The target was a HAMP domain-containing protein from Pseudomonadota, possibly a single domain of it.

Target sequence: MQRTEEAMRRLGAAIDRLESASARVGAGDLLLAGELRGARDDYARLEETTRVVSTRLDATIDRLRDLLED

Starting minibinder sequence: SKEEMRIAFEAAFRAAMSAAESLKKLVQSQLAEAKADSNPNENYIKLLKLLIISIDEVKDAIKEVHAVSEPEDAYETRVISVERLSRIYASLAN

This is the structural model for those sequences.
Amino acid sequence: MQRTEEAMRRLGAAIDRLESASARVGAGDLLLAGELRGARDDYARLEETTRVVSTRLDATIDRLRDLLED
Amino acid sequence: SKEEMRIAFEAAFRAAMSAAESLKKLVQSQLAEAKADSNPNENYIKLLKLLIISIDEVKDAIKEVHAVSEPEDAYETRVISVERLSRIYASLAN
């Protein structure tokens, strides 16, 4: 339990640092907009895959919760 | 079942790692373009290198959560992490 909570806290902190670093880069990224279209297409495919997986995980968890409650 | 929970747990791990890897590929492409500029901006290049390091730190943290957590305990954190990584990707891609 405590190791899990500490690991999740570290993950949150790492993403916080990533968001801050991304914001600094975003301030200077105007010249990259045209070259990022291909990456945006890849991102769109990943985002859809991520949403589908998340939806299936939610459904799976709900089914397991129902089984555990009787 | 326990098998369904384990499969979902592995799928969430793979989704989070895939999101982080896609973001890293985007930033690596931006870094390559920045280095290829005839008049490179050294501060911008430094920021992109730091961003890559931060992405690798996130990947390591995702692995740690996966290694030490029971599926029920880590589910929400991983979904939130995927959402946050996806938002960062969208921000950098625009």
């Amino acid at each position: 339990m405590q190791r899990t909570e500490e690991a999740m806290r570290r993950l949150g902190a790492a993403i916080d640092r990533l968001e801050s670093a991304s914001a600094r880069v975003g301030a200077g990224d105007l010249l990259l907009a045209g070259e990022l279209r291909g990456a945006r297409d890849d991102y769109a495919r990943l985002e859809e895959t991520t949403r589908v997986v998340s939806t299936r995980l939610d459904a799976t968890i709900d089914r397991l919760r129902d089984l555990l409650e009787d | 079942s326990k098998e369904e929970m384990r499969i979902a747990f592995e799928a969430a791990f793979r989704a989070a790692m895939s999101a982080a890897e896609s973001l890293k590929k985007l930033v690596q492409s931006q870094l390559a373009e920045a280095k290829a500029d005839s008049n490179p901006n050294e501060n911008y290049i430094k920021l992109l290198k730091l961003l890559i390091i931060s992405i690798d730190e996130v990947k390591d943290a995702i692995k740690e959560v996966h290694a030490v957590s029971e599926p029920e305990d880590a589910y929400e954190t991983r979904v939130i992490s995927v959402e946050r990584l996806s938002r960062i990707y969208a921000s950098l891609a625009n």

All structures and binding effects were evaluated computationally, and none was measured.

## Trial 1: L47H and I88Q

L47H with I88Q was predicted to make the binder inferior to the starting design. Binder Leu47 (helix 2) had packed against target Arg24, and Ile88 (helix 3) against target Leu18 and Glu19. The variant could not be placed reliably. More polar side chains may have cost hydrophobic packing, but neither mutation was tested alone.

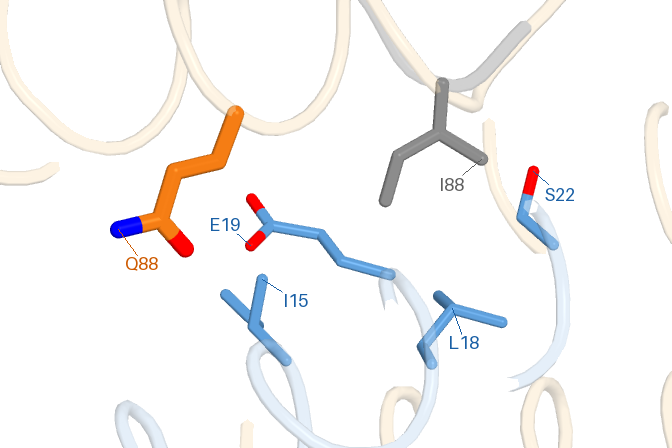
I88Q overlaid on the earlier pose, with the old side chain gray, the new one orange, and target Ile15, Leu18, Glu19 and Ser22 blue. Dashes in these pictures mark polar contacts in a single prediction; the text counts only contacts that most of the models share.

## Trial 2: L51I

The modelled effect of L51I was to leave binding about as it was. In helix 2, binder Leu51 had lain against target Leu18, Ala21, Ser22 and Val25. Isoleucine preserves size and hydrophobicity, which may explain the tolerance, although its contacts were uncertain. The starting sequence remained the working design.

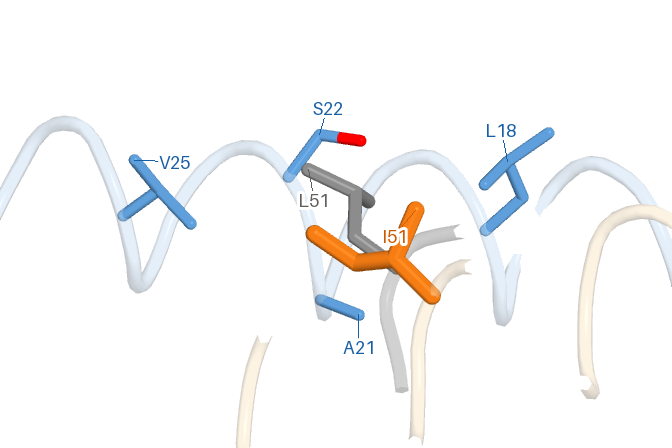
L51I with target Leu18, Ala21, Ser22 and Val25.

## Trial 3: Y75R and Y89M

Y75R with Y89M weakened predicted binding. In helix 3, binder Tyr75 had contacted target Ile61, while Tyr89 had packed against target Tyr43 and hydrogen-bonded to its backbone. The pair removed both aromatic rings and added a charge, but without a dependable pose the cause remained open.

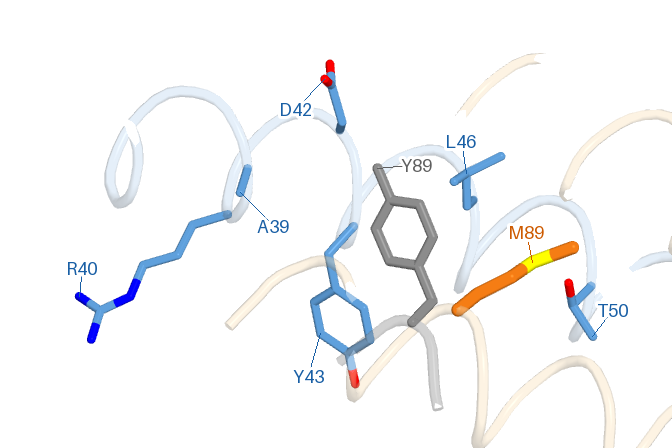
Y89M with target Tyr43 and its neighbours, including Ala39 and Leu46.

## Trial 4: S1Y and A11I

S1Y with A11I was computed to be a probable impairment. Binder Ser1, at the N-terminus, had only grazed target Leu64 and Leu67, and binder Ala11 had lacked a consistent partner. Both mutations added bulk. The variant's placement was uncertain, and these sparse contacts did not explain the decline.

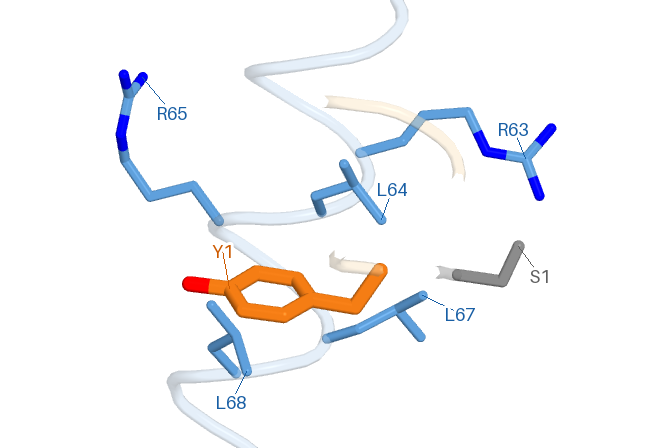
S1Y overlaid on the earlier pose, near target Arg63, Leu64 and Leu67.

## Trial 5: A15Y

A15Y was predicted to leave the binder on par with the working design and was not kept. Binder Ala15, in helix 1, had rested against target Val53. The much larger ring brought no apparent benefit, and its position against the target could not be established.

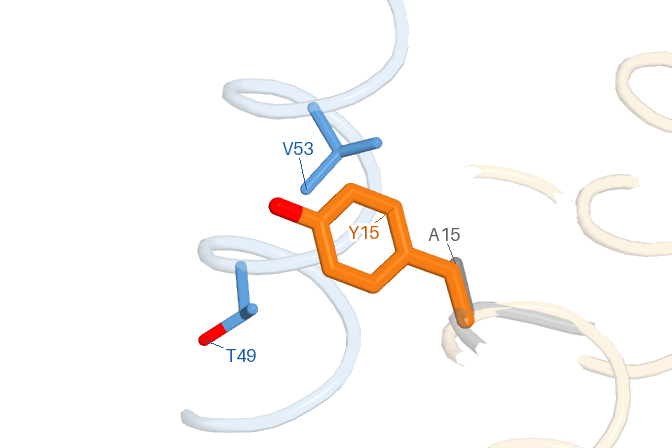
A15Y overlaid on the earlier pose, with target Thr49 and Val53.

## Trial 6: Y44W and S69K

The expected effect of Y44W with S69K was to weaken binding. Binder Tyr44 (helix 2) had packed against target Leu32, and the binder's loop residue Ser69 had lightly touched target Thr4. A bulkier ring or a long, charged side chain may have fitted poorly, but no reliable pose distinguished these possibilities.

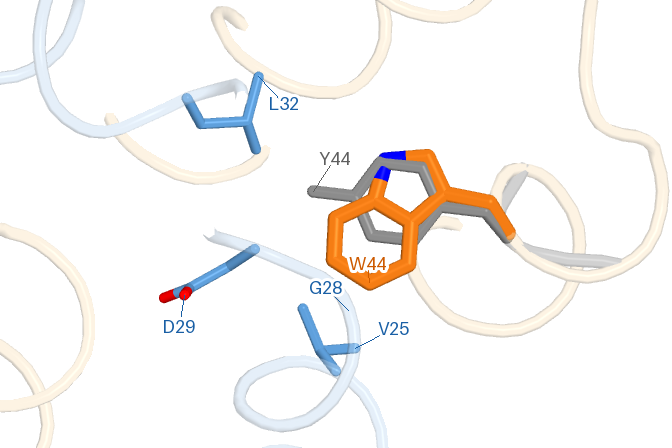
Y44W overlaid on the earlier pose, with target Val25, Gly28, Asp29 and Leu32.

## Trial 7: T77K and Y89K

T77K with Y89K weakened modelled binding. In helix 3, binder Thr77 had contacted target Met8, and binder Tyr89 had engaged target Tyr43. The new contacts were unresolved. Lysine is costly to bury against a methionine or an aromatic ring, so either mutation could have contributed.

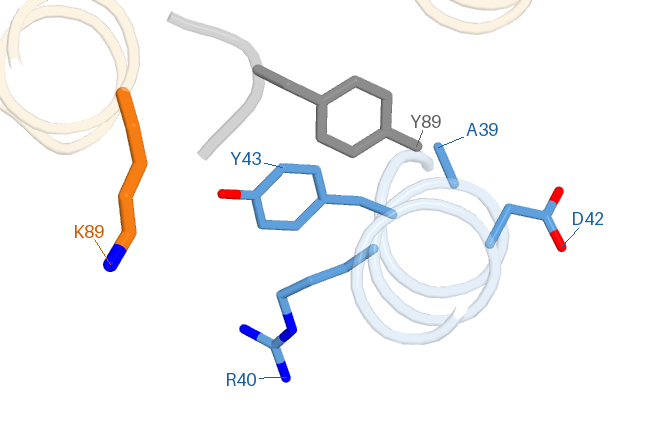
Y89K overlaid on the earlier pose, with target Ala39, Arg40, Asp42 and Tyr43.

## Trial 8: Y75F and V79K

Y75F with V79K was computed to be roughly neutral and was not retained. In helix 3, binder Tyr75 had packed against target Ile61, whereas Val79 had only brushed target Ser54. Keeping the ring at one site and altering a marginal contact at the other plausibly cost little, although the variant had no dependable pose.

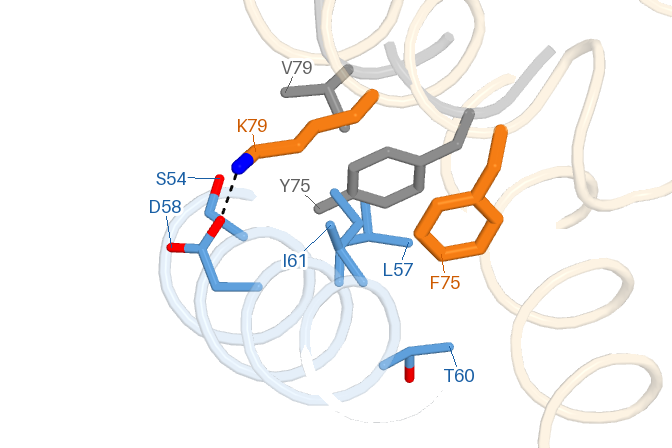
Y75F and V79K with target Ser54, Leu57, Asp58, Thr60 and Ile61.

## Trial 9: S54L and Y89G

S54L with Y89G gave predicted binding on par with the working design, which remained the starting sequence. Binder Ser54 (helix 2) had adjoined target Leu18, a plausible partner for leucine, while glycine removed the binder ring that had met target Tyr43. The variant could not be positioned with confidence. Both mutations may have been neutral, or their effects may have cancelled.

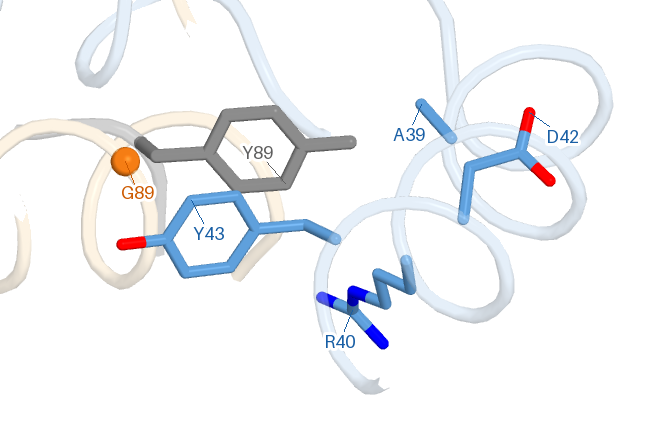
Y89G with target Ala39, Arg40, Asp42 and Tyr43.

## Trial 10: R78L

The predicted effect of R78L was to strengthen binding greatly. In helix 3, binder Arg78 had made no persistent target contact, and Leu78 only grazed target Leu11. Elsewhere, binder Ser69 gained packing against target Thr4. Binder Tyr44 lost target Leu32, and binder Glu64 lost both its contact with target Ala7 and its salt bridge to Arg10.

So light a new contact hardly accounted for the size of the gain. Removing a charge near the target's hydrophobic surface may have let the surrounding helices sit more favorably. R78L was carried forward.

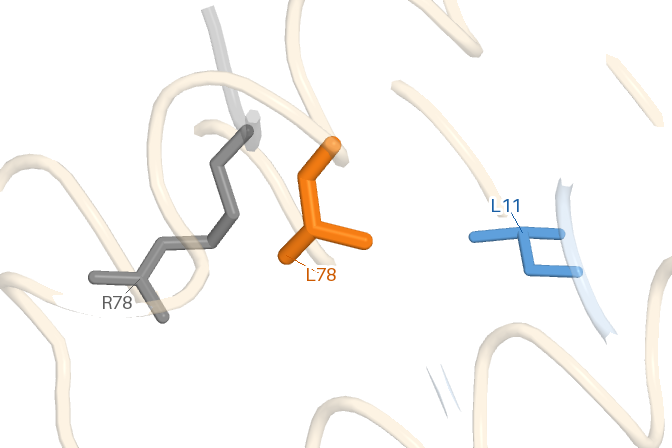
R78L with target Leu11.

## Trial 11: V82A

V82A left modelled binding essentially unchanged and was not kept. In the working design, binder Val82 (helix 3) only brushed target Thr50. Alanine made no lasting contact, and the pose shifted. The valine's extra methyl groups therefore appeared to contribute little.

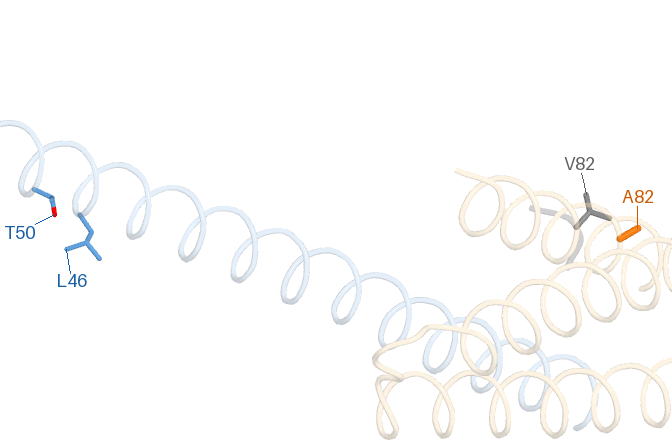
V82A with target Leu46 and Thr50.

## Trial 12: L48F and V65I

L48F with V65I was a probable impairment in the predictions. Both helix 2 positions kept their partners: target Val25 for Phe48, and target Ala7, Met8 and Leu11 for Ile65. Binder Tyr44 gained packing against target Gly28 and a hydrogen bond to the Asp29 backbone, and binder Ala61 reached target Arg10. However, binder Leu51 lost target Val25. Added bulk at either site may have disturbed an already close fit.

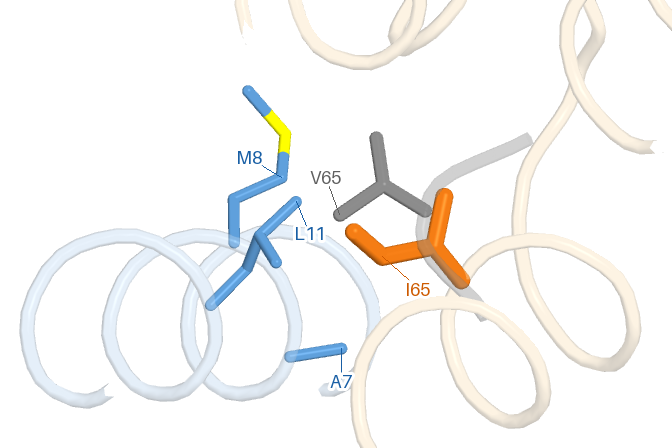
V65I with target Ala7, Met8 and Leu11.

## Trial 13: A15S and E33V

A15S with E33V was predicted to make the binder superior to the working design. In that design, neither helix 1 position had a consistent target partner. In the shifted pose, Ser15 lightly touched target Thr60, Arg63 and Leu64, and Val33 grazed target Arg40. Binder Leu26 gained target Leu46, while binder Tyr75 packed against target Leu68 and hydrogen-bonded to the Leu64 backbone.

The benefit may have come from this repositioning, and could not be assigned to either mutation alone. Both joined R78L in the working design.

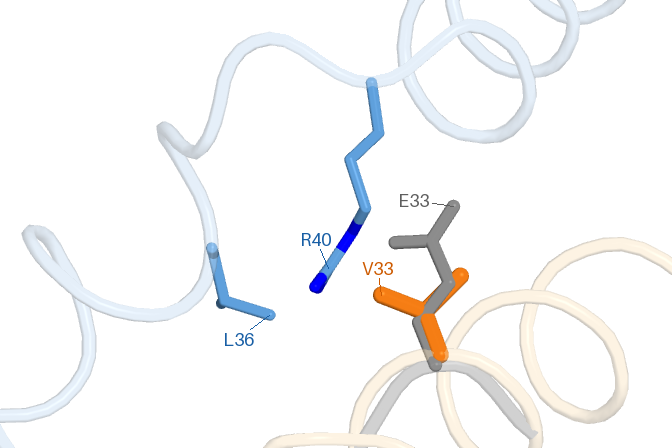
E33V with target Leu36 and Arg40, the old binder overlaid on the new pose.

## Trial 14: S22N

The computed effect of S22N was to leave binding much as it was. Binder Ser22 (helix 1) had skimmed target Val53, and asparagine found no regular partner. The pose moved, separating binder Leu26 from target Leu46 and removing the hydrogen bonds from binder Ser54 and Tyr75 to the target backbone. Those contacts thus appeared dispensable. Serine was retained.

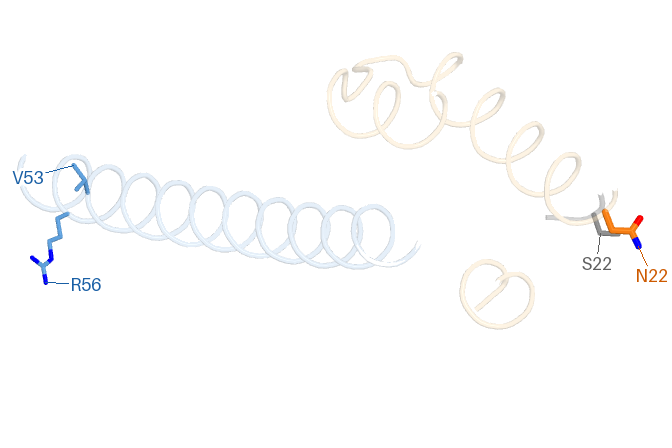
S22N with target Val53 and Arg56.

## Trial 15: L47G and S54L

L47G with S54L strengthened predicted binding. In helix 2, binder Leu47 had packed against target Arg24 and Val25, whereas glycine only grazed Val25. Binder Ser54 had contacted target Leu18 and hydrogen-bonded to its backbone; leucine gave up that bond and packed against both Arg17 and Leu18. As the pose shifted, binder Leu26 and Leu48 lost target Leu46 and Val25, respectively, and binder Tyr75 lost its hydrogen bond to target Leu64.

Broader nonpolar packing at position 54 plausibly outweighed these losses, and might also have offset Y89G in trial 9, but S54L was never tested alone. Both L47G and S54L were carried forward.

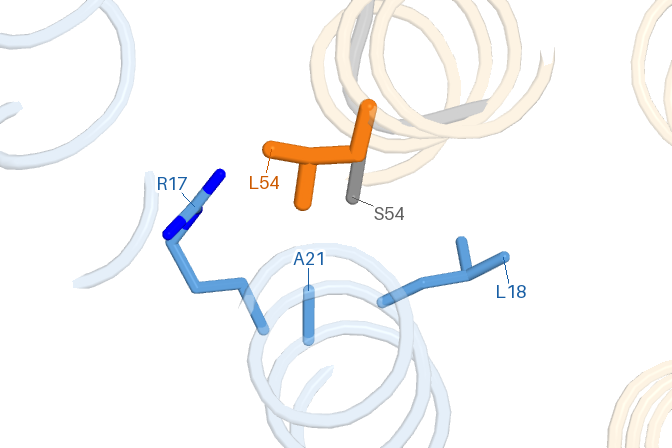
S54L with target Arg17, Leu18 and Ala21, the old binder overlaid on the new pose.

## Trial 16: I53T and A74L

I53T with A74L was modelled as a probable impairment. Binder position 53 (helix 2) had no stable target contact before or after. In helix 3, Ala74 had brushed target Met8, and Leu74 packed against both Thr4 and Met8. The pose shifted and binder Glu64 regained its salt bridge to target Arg10, but binder Val65 lost target Met8 and binder Val68 lost its backbone hydrogen bond to target Thr4. Leucine may have displaced these neighbours, or threonine may have destabilized helix 2.

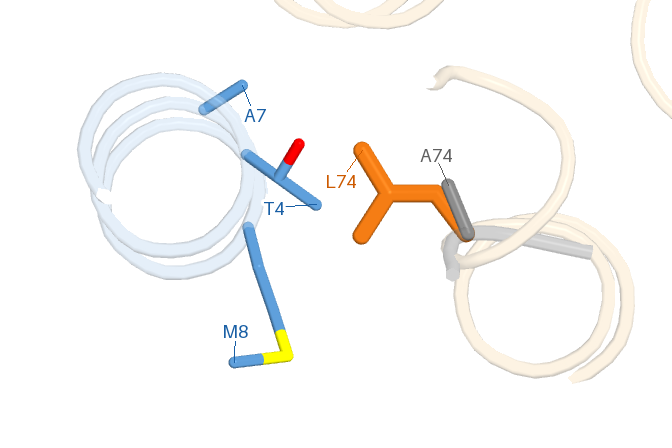
A74L with target Thr4, Ala7 and Met8, the old binder overlaid on the new pose.

## Trial 17: V58F

V58F was predicted to make the binder far inferior to the working design. Binder Val58, midway along helix 2, had fitted against target Ala14, Ile15 and Leu18. Phenylalanine instead contacted target Leu11 and Ile15 in a shifted pose, suggesting that the ring was too large for the site. Binder Ala8 and Ser29 gained target Leu67 and Leu46, respectively, and binder Tyr75 recovered its hydrogen bond to target Leu64, but these outlying contacts did not compensate.

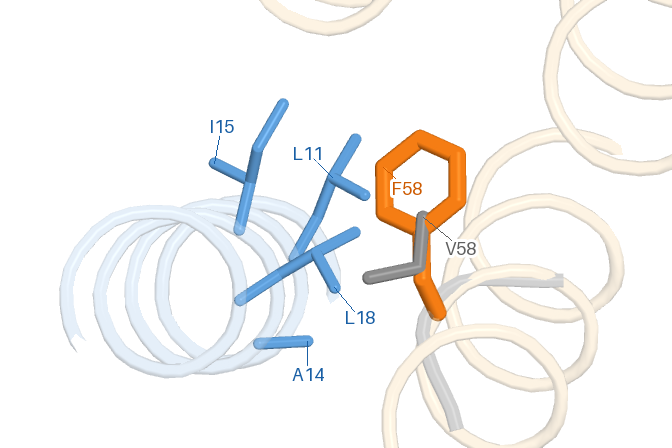
V58F with target Leu11, Ala14, Ile15 and Leu18, the old binder overlaid on the new pose.

## Trial 18: D37S and I53K

The expected effect of D37S with I53K was to leave binding about the same. Neither binder position 37, in a loop, nor position 53, in helix 2, held a target contact before or after, which probably explains why the changes in charge were tolerated. Neither mutation was kept.

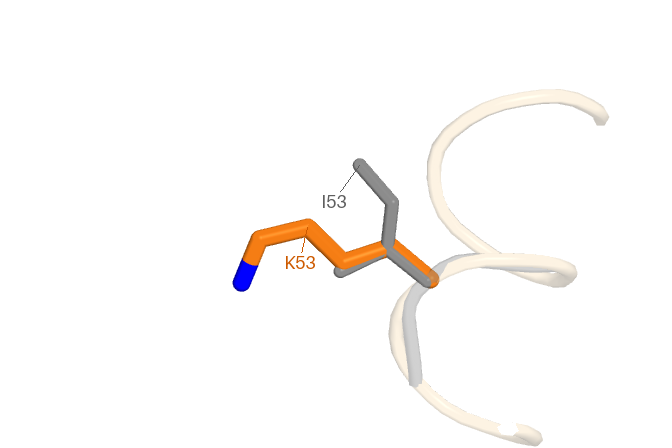
I53K, the old binder overlaid on the new pose, with no target residue close enough to draw.

## Trial 19: K46F and E57R

K46F with E57R left predicted binding essentially unchanged and was not adopted. In helix 2, binder position 46 lacked a steady partner with either side chain. Binder Glu57 had formed a salt bridge with target Arg17, whereas Arg57 only grazed target Ala14. The salt bridge thus seemed to matter little, unless K46F masked its loss.

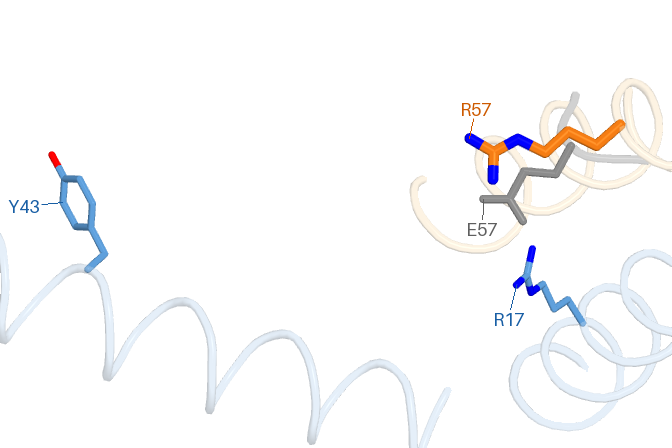
E57R with target Arg17 and Tyr43.

## Final design and target preferences

The best design overall came from trial 15 and carried A15S, E33V, L47G, S54L and R78L. It ranked far above the start in predicted binding, and its interface was modelled with confidence.

Final sequence: SKEEMRIAFEAAFRSAMSAAESLKKLVQSQLAVAKADSNPNENYIKGLKLLIILIDEVKDAIKEVHAVSEPEDAYETLVISVERLSRIYASLAN

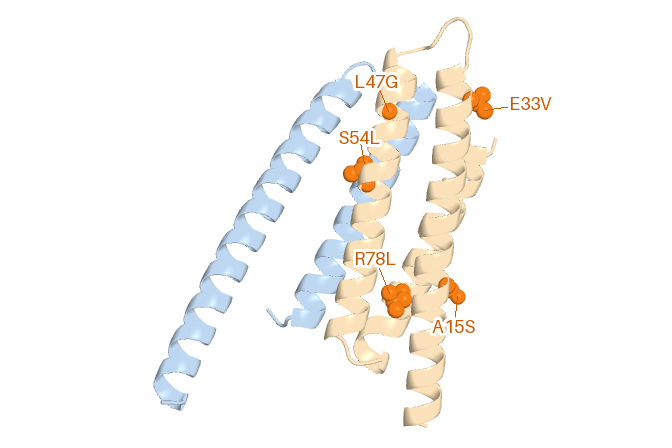
The final complex, with the target pale blue, the binder pale orange and side chains that differ from the start as orange spheres.

The predictions favored a largely hydrophobic binder face along the target helix from Arg3 to Val25. Binder helix 2 carried most of it: Tyr44 and Leu51 met target Val25; Leu54, Ile55 and Val58 gathered around target Leu18; and Ala61, Ile62 and Val65 covered target Leu11. Binder Val68 and Ser69 held the end at target Thr4. From helix 3, Thr77 met target Met8, Ile88 met target Leu18 and Glu19, and Arg84 formed salt bridges with target Asp16 and Glu19.

The clearest predicted preferences were for leucine over arginine at binder position 78 and a compact valine over an aromatic ring at 58. Position 51 accepted leucine or isoleucine. Leu54 with Gly47, and Ser15 with Val33, were supported only as pairs. Paired mutations also argued, less conclusively, against extra bulk at binder positions 48, 65 and 74, lysine at 77 and a polar residue at 88. Charge changes at 37, 46, 53 and 57 were tolerated, while new contacts at the edges did not make up for a disturbed central fit.